Side-chain replacements in a nanobody against a CPXCG motif protein

The target was a bacterial CPXCG motif-containing cysteine-rich protein.

Target sequence: MATTVDNYFQAGWRDQQHTCAACEWKGSSRAMVMELAEDVTEYDCPVCENPLLIVVHPDIDQVQAAAASGNEEAQQQLEIIASFPRPD

Starting nanobody, numbered sequentially along the chain: QVQLQESGGGLVQPGGSLRLSCAASGFTVSTSLLSWVRQAPGEGREWVSYIIGSGGDTYYARSVKGRFTIARDNVKNTLYLLMDSLKSDDTAVYYCARGVAFLRGREGLFHWGQGTQVTVSS

Predicted structure:
């Protein structure tokens, strides 16, 4: 039922319009109720809480590829990761 | 080096307002997971609000939704929490935190500020 985005760095998914099948609400993820989980971010209808969009978090390979292509958000994520001690 | 410095706390009467600030250095606020977390004496930490990614998607705990607003100022590199209609239950130390939001397997890594005390008392 929910739409899935499997490339977080793909342009345009935040502006994509969705229609809630349960209650007629229409809008983009910017107006939805967001919940951050371990491997995904879920976006729910703000009227009835029906899940409309699931955004899969990138793995390290996807972050590295986006950073190499010039994506500034991905570059900053690599910097954040490097600022923590590596697990042994 | 990453630093987070909270300010703007204080003593306020019920129904009052405060604006908390978190001055950031060593990183840019526009592309990180940034959070406000509060802890009352003798209680666990409660995630109050967060803002994620370059798109600025926001979350609010049910206890504060409609009363608190999270915002970023990219020019000043500062995170804000605007608190209205304060209640005694809002009394806590408020921390800002920066973490890894959207890398699978790393979503528990946070840098924390020192905290700022908010006291709501009649």
């Amino acid at each position: 039922m929910a739409t899935t985005v499997d490339n977080y760095f793909q342009a345009g998914w935040r502006d994509q319009q969705h229609t809630c099948a349960a209650c007629e609400w229409k809008g983009s993820s910017r107006a939805m109720v967001m919940e951050l989980a371990e491997d995904v971010t879920e976006y729910d209808c703000p009227v009835c809480e029906n899940p409309l969009l699931i955004v899969v978090h990138p793995d390290i390979d996807q972050v590295q590829a986006a950073a190499a292509s010039g994506n500034e958000e991905a570059q900053q994520q690599l910097e954040i990761i490097a600022s923590f001690p590596r697990p042994d | 080096q990453v630093q987070l410095q909270e300010s703007g706390g204080g003593l306020v009467q019920p129904g009052g307002s405060l604006r908390l600030s978190c001055a950031a250095s060593g990183f840019t606020v526009s592309t990180s997971l940034l959070s406000w977390v509060r802890q009352a004496p003798g209680e666990g930490r409660e995630w109050v609000s967060y803002i994620i990614g370059s798109g600025g998607d926001t979350y609010y705990a049910r206890s504060v939704k409609g009363r608190f607003t999270i915002a970023r100022d990219n020019v000043k590199n500062t995170l804000y929490l605007l608190m209205d209609s304060l209640k005694s239950d809002d009394t806590a130390v408020y921390y800002c935190a920066r973490g890894v939001a959207f890398l699978r397997g790393r979503e528990g890594l946070f840098h924390w500020g020192q905290g700022t005390q908010v006291t709501v008392s009649s």

However plausible, the structures and binding effects described here were computed, not measured.

1. The first mutant carried L33F+A101H+E107T. In the starting nanobody, the first incumbent, L33 of CDR1 had no stable partner, while A101 and E107 of CDR3 grazed target Q77 and E38, respectively. The mutant was predicted to bind about as well as the incumbent, which was retained. F33 and H101 lay against target L36 and T107 against E38, gains perhaps offset by binder R104 losing its hydrogen bond to target Q62.

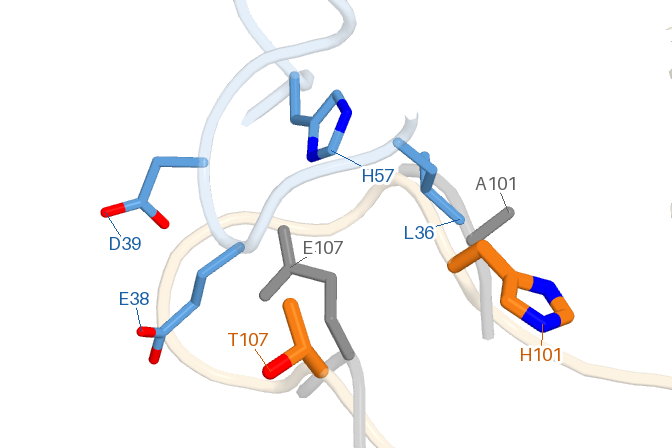
A101H+E107T near target L36, E38 and H57, with old side chains gray, new ones orange and target residues blue. Here and below, any dashes link polar atoms that lie close in one sampled model; the text counts only contacts that most of the models share.

2. Before T31S+D57I+F110L, T31 (CDR1) hydrogen-bonded to target Q76, D57 (CDR2) formed a salt bridge with target R14, and F110 (CDR3) brushed target F84. The combination was classed as strongly affinity-enhancing in prediction and became the incumbent. I57 rested against target R14 and R30, S31 and L110 made only marginal contact, and framework K65 hydrogen-bonded to the target's M32 backbone. No single replacement could be credited.

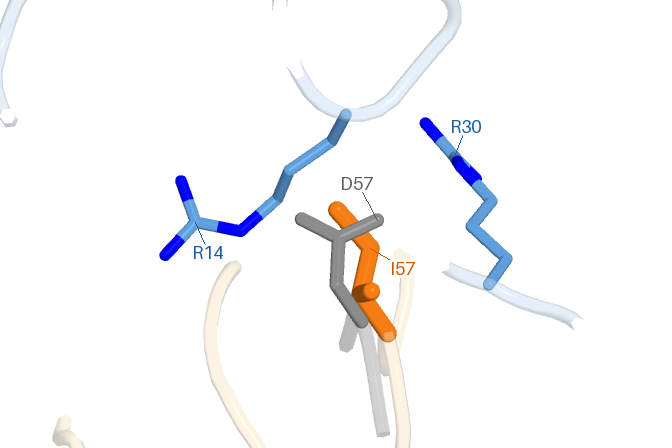
D57I near target R14 and R30, with the earlier binder superimposed on the mutant's pose.

3. V100F replaced a CDR3 valine that scarcely reached target Q77. Modelling indicated a stronger interface, and this mutant became the incumbent. F100 packed against target Y8, P58 and Q77, and its backbone hydrogen-bonded to Q77. The ring probably filled space that valine had left empty.

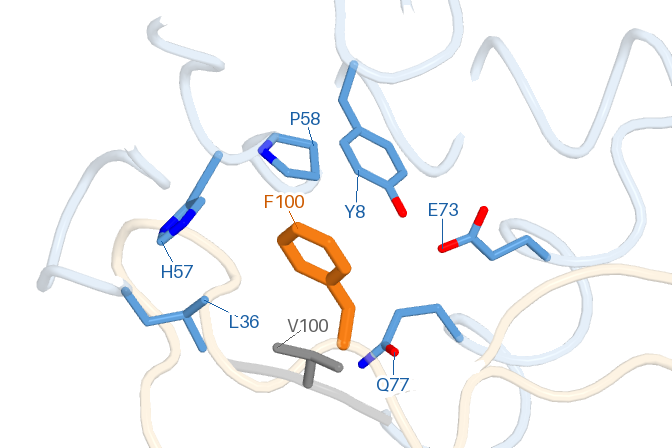
V100F among target Y8, P58 and Q77.

4. F100Y added a hydroxyl to the ring lying against target Y8, P58 and Q77. The tyrosine mutant was expected to hold the target about as well as the incumbent, so F100 stayed. Y100 kept those contacts and also reached target F9 and E73, suggesting that the shared aromatic ring supplied most of the benefit.

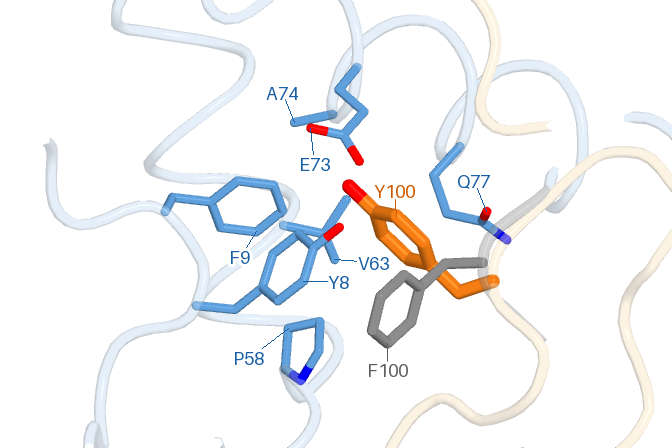
F100Y among target Y8, F9, P58, E73 and Q77.

5. Y50F+Y59R+L110W altered CDR2 and CDR3. Y50 had touched target M34 and hydrogen-bonded to Y43; Y59 had contacted target R14, S29, R30, M34 and Y43; L110 had skimmed target I80 and F84. The set was predicted to be severely affinity-reducing and was rejected. No reliable pose emerged. Losing the tyrosines' interactions, or bringing arginine near the target's arginines, might have contributed, but the effects were not separable.

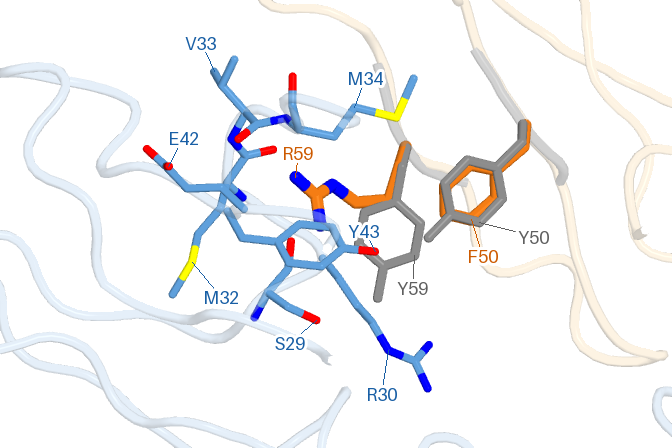
Y59R+Y50F superimposed on the earlier design's pose, near target S29, R30, M34 and Y43.

6. L109F replaced a CDR3 leucine resting on target I81 and F84. The computed interface was about as strong as before, and L109 stayed. F109 touched the same residues and made a backbone hydrogen bond to target Q77. Leucine apparently covered this hydrophobic patch adequately.

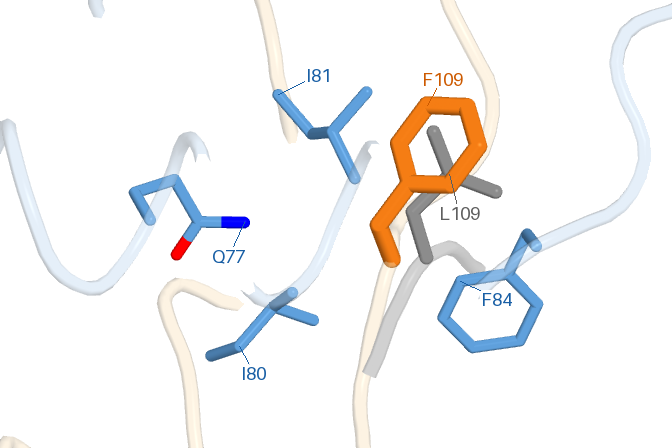
L109F beside target Q77, I81 and F84.

7. I52R changed a CDR2 isoleucine that leaned on target R14. This binder was predicted to stick far less well than the incumbent and was discarded. It could not be placed on the target with confidence. A long, positive side chain beside target R14 plausibly caused crowding and repulsion.

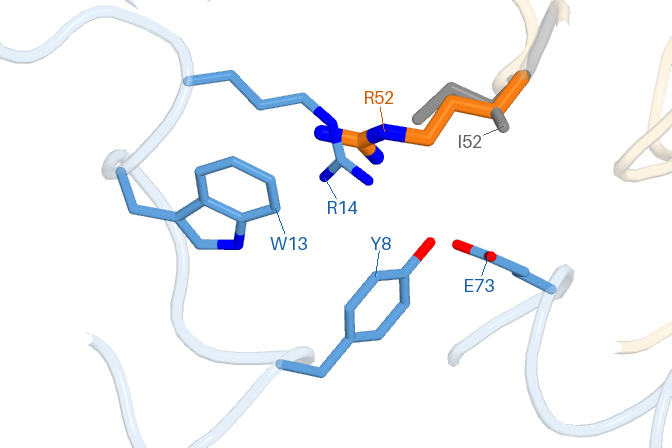
I52R superimposed on the earlier design's pose, near target W13, R14 and E73.

8. S31G removed a CDR1 side chain that, in the incumbent, hydrogen-bonded to target Q76. The replacement was computed to be roughly affinity-neutral, and S31 remained. G31 bonded to the same glutamine through its backbone, which may have made the serine hydroxyl dispensable.

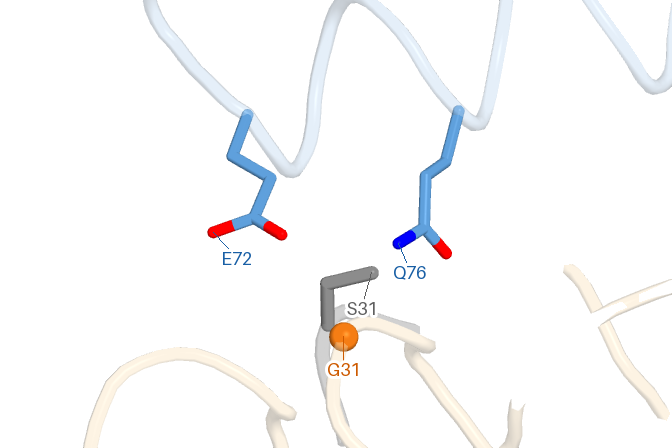
S31G beside target E72 and Q76.

9. I57D returned aspartate to the CDR2 position where isoleucine lay against target R14 and R30. Modelling showed a strengthened interface, and the mutant became the incumbent. D57 packed against target R30 and formed a salt bridge with it, so a negative charge seemed to suit this basic patch. The gain in mutant 2 therefore probably came from T31S, F110L or both, although their contacts did not explain it.

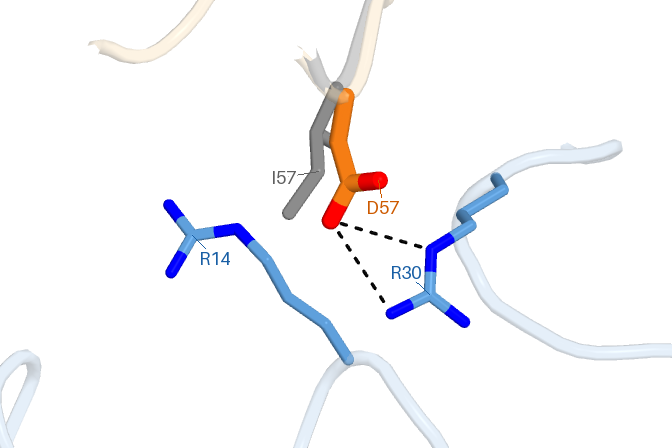
I57D beside target R14 and R30.

10. Before L33Y+F100E+F102A, L33 grazed target Y8 and E73, F100 sat against target Y8, F9, P58, E73 and Q77, and F102 of CDR3 covered target L36, A37, E38 and H57. The mutant's predicted binding was far poorer than that of the incumbent, which stayed. Y33 met target E73, but E100 retained only target Y8 and Q77, and A102 touched only target Y8 and H57. Reduced aromatic packing was a likely cause, though no replacement was tested alone.

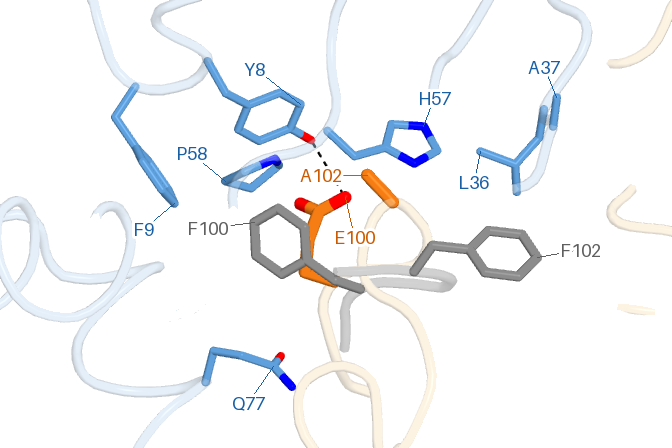
F100E+F102A among target Y8, F9, L36, H57, P58 and Q77.

11. I52S changed the CDR2 isoleucine lying against target R14. It was predicted to be affinity-enhancing, and the mutant became the incumbent. S52 only brushed target R14 and E73, but binder Y59 regained target M34, binder F102 made a backbone hydrogen bond to target H57, and binder R106 reached target I60. Together with I52R, this suggested that a small residue here let the surrounding loops settle.

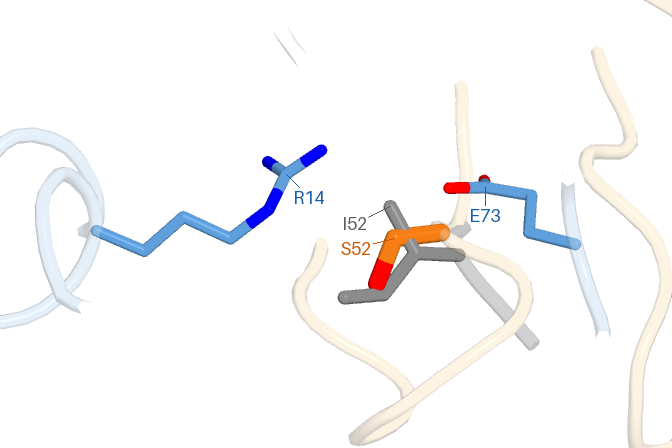
I52S beside target R14 and E73.

12. L33R+D57N+L103F altered every CDR. L33 had touched target E73, D57 had paired with target R30, and L103 had nestled against target P58, Q77 and I81. The modelled interface weakened greatly, and the incumbent stood. Without a dependable pose, the charge added at position 33, the charge removed at 57 and the bulk at 103 all remained possible causes.

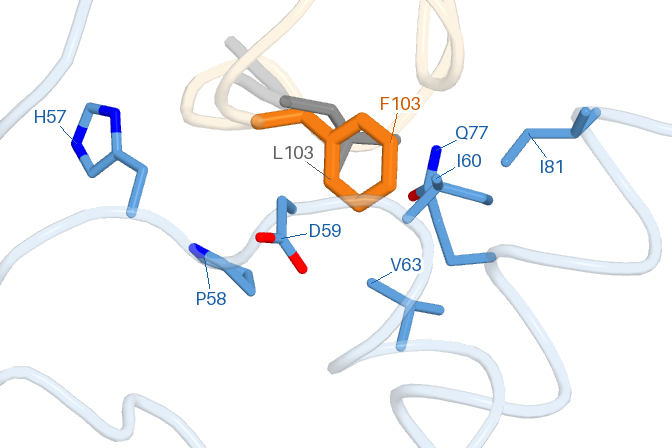
L103F among target P58, I60, Q77 and I81.

13. Before F27Y+S32Y+F102H, F27 of CDR1 skimmed target Q76, S32 hydrogen-bonded to it, and F102 covered target L36, A37, E38 and H57. The mutant was expected to bind far worse than the incumbent and was dropped. Y27 had no lasting contact, Y32 lay on target Q76 and I80 and hydrogen-bonded to E79, and H102 kept only target H57. Lost packing at position 102 or crowding at 32 could have been responsible.

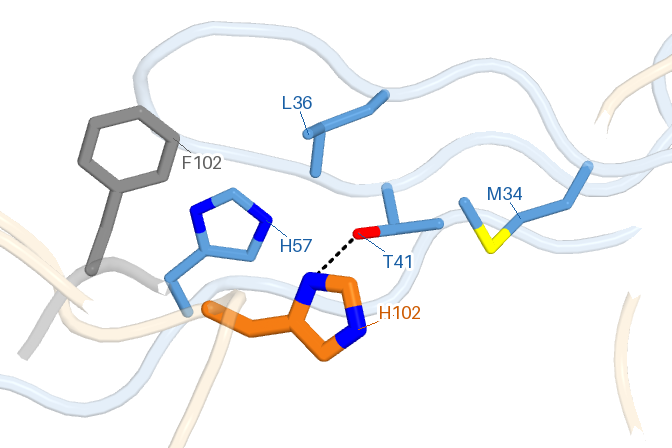
F102H near target L36 and H57, with the earlier binder superimposed on the mutant's pose.

14. S32N replaced the CDR1 serine that hydrogen-bonded to target Q76. Its predicted effect was about affinity-neutral, so S32 stayed. N32 preserved the bond and also packed against that glutamine. Either compact polar side chain apparently served.

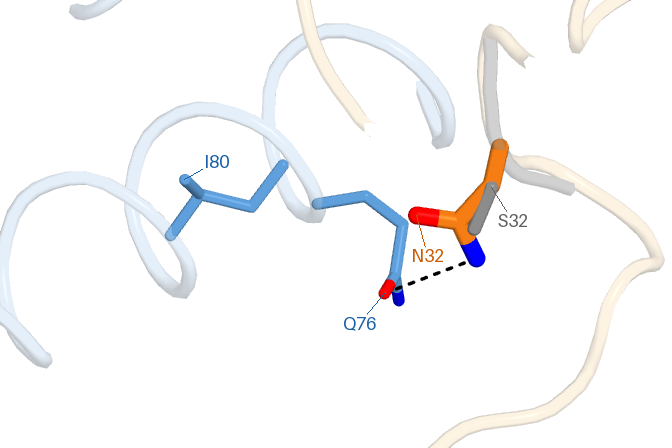
S32N beside target Q76 and I80.

15. Y59V replaced the CDR2 tyrosine that hydrogen-bonded to target R14 and S29 and also packed against R30, M34 and Y43. Modelling indicated a much weaker interface, and Y59 was kept. V59 reached only target M34 and Y43. Valine presumably lacked the length and the hydroxyl to span the hydrophobic and polar parts of this site.

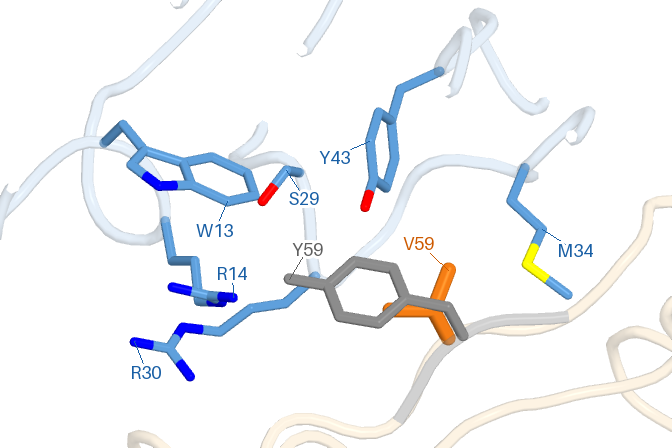
Y59V among target R14, S29, R30, M34 and Y43.

16. R98H changed a CDR3 arginine that hydrogen-bonded to Q76, formed a salt bridge with E79 and lay on I80, all in a target helix. This binder was predicted to hold far more weakly than the incumbent and was rejected. H98 touched target Q77 and I80 without those polar links, probably because histidine was shorter and largely uncharged.

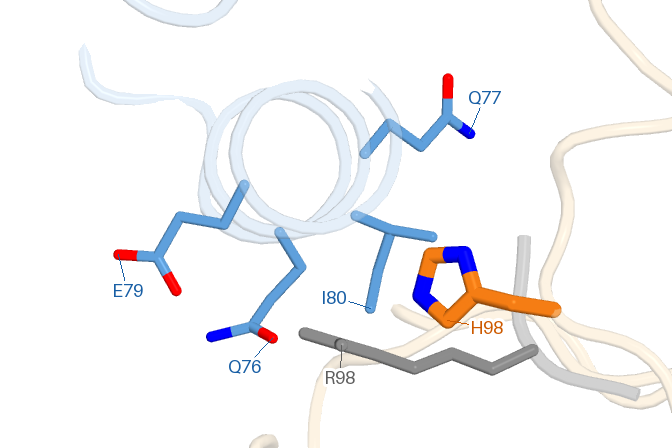
R98H beside target Q76, Q77, E79 and I80.

17. R98L replaced the same arginine, the partner of target Q76, E79 and I80. It was computed to be strongly affinity-reducing, and R98 remained. L98 kept only target I80 and, as with histidine, binder S32 lost its bond to target Q76. Hydrophobic contact seemed no substitute for arginine's reach and charge.

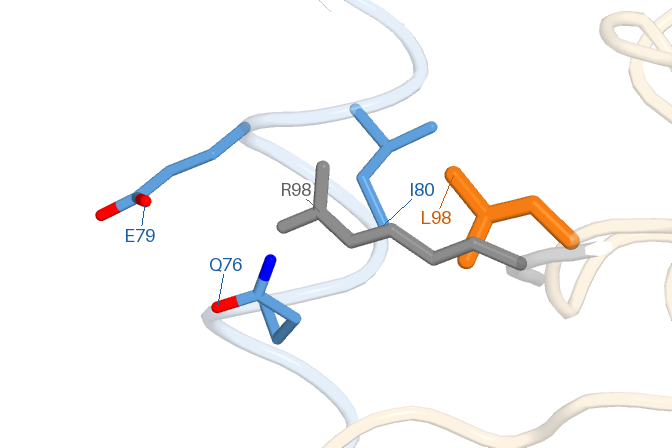
R98L beside target Q76, E79 and I80.

18. L109W enlarged the CDR3 leucine that now touched target F84 and made a backbone hydrogen bond to Q77. The modelled interface kept about the same strength, and the incumbent stayed. W109 preserved those contacts and added target I81, while binder L103 lost its hold on that residue. The larger ring may simply have redistributed the packing.

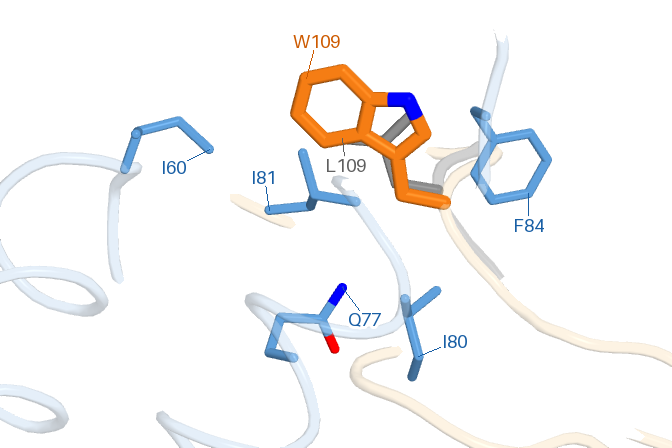
L109W beside target Q77, I81 and F84.

19. L33K replaced the CDR1 leucine resting on target E73. The mutant was predicted to bind far worse than the incumbent and was not kept. K33 only grazed target Y8, E73 and Q76, forming no salt bridge, and binder Y50 and R98 lost hydrogen bonds to target R14 and Q76, respectively. An unpaired charge at this position plausibly disturbed the surrounding interface.

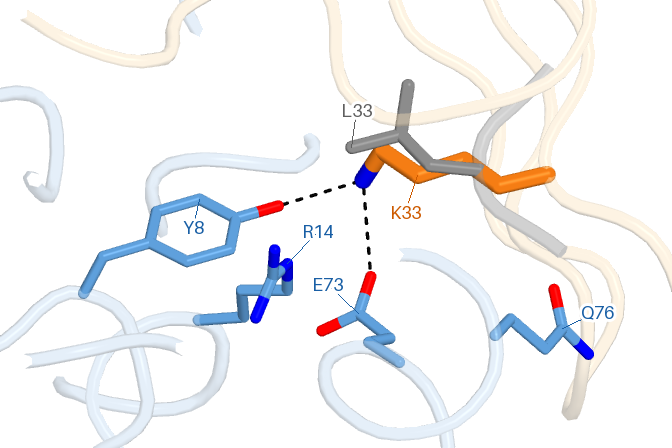
L33K among target Y8, R14, E73 and Q76.

The best design was mutant 11, which carried T31S+I52S+V100F+F110L relative to the start. It was predicted to bind far better than the starting nanobody, with a confidently modelled interface.

Final sequence: QVQLQESGGGLVQPGGSLRLSCAASGFTVSSSLLSWVRQAPGEGREWVSYISGSGGDTYYARSVKGRFTIARDNVKNTLYLLMDSLKSDDTAVYYCARGFAFLRGREGLLHWGQGTQVTVSS

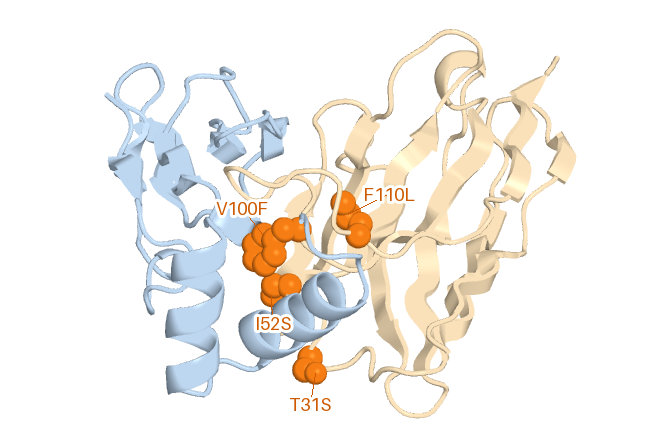
The whole final complex, with the target pale blue, the binder pale orange and side chains differing from the start as orange spheres.

Against this target, the predictions favored a binder with an aromatic ring at position 100, against target Y8, P58 and Q77, and arginine at 98, beside target Q76, E79 and I80. Around target R14 and R30, they favored tyrosine at binder position 59, aspartate at 57 and a small residue such as serine at 52. Binder F102 and L103 supplied further packing, although they were changed only in combinations, and binder R104, never varied, formed a salt bridge with target D59.

The predictions tolerated glycine at binder position 31, asparagine at 32 and larger hydrophobic residues at 109, without rewarding them. They disfavored positive charge at 33 or 52, shorter substitutes for Y59 or R98, and the combinations that removed F102.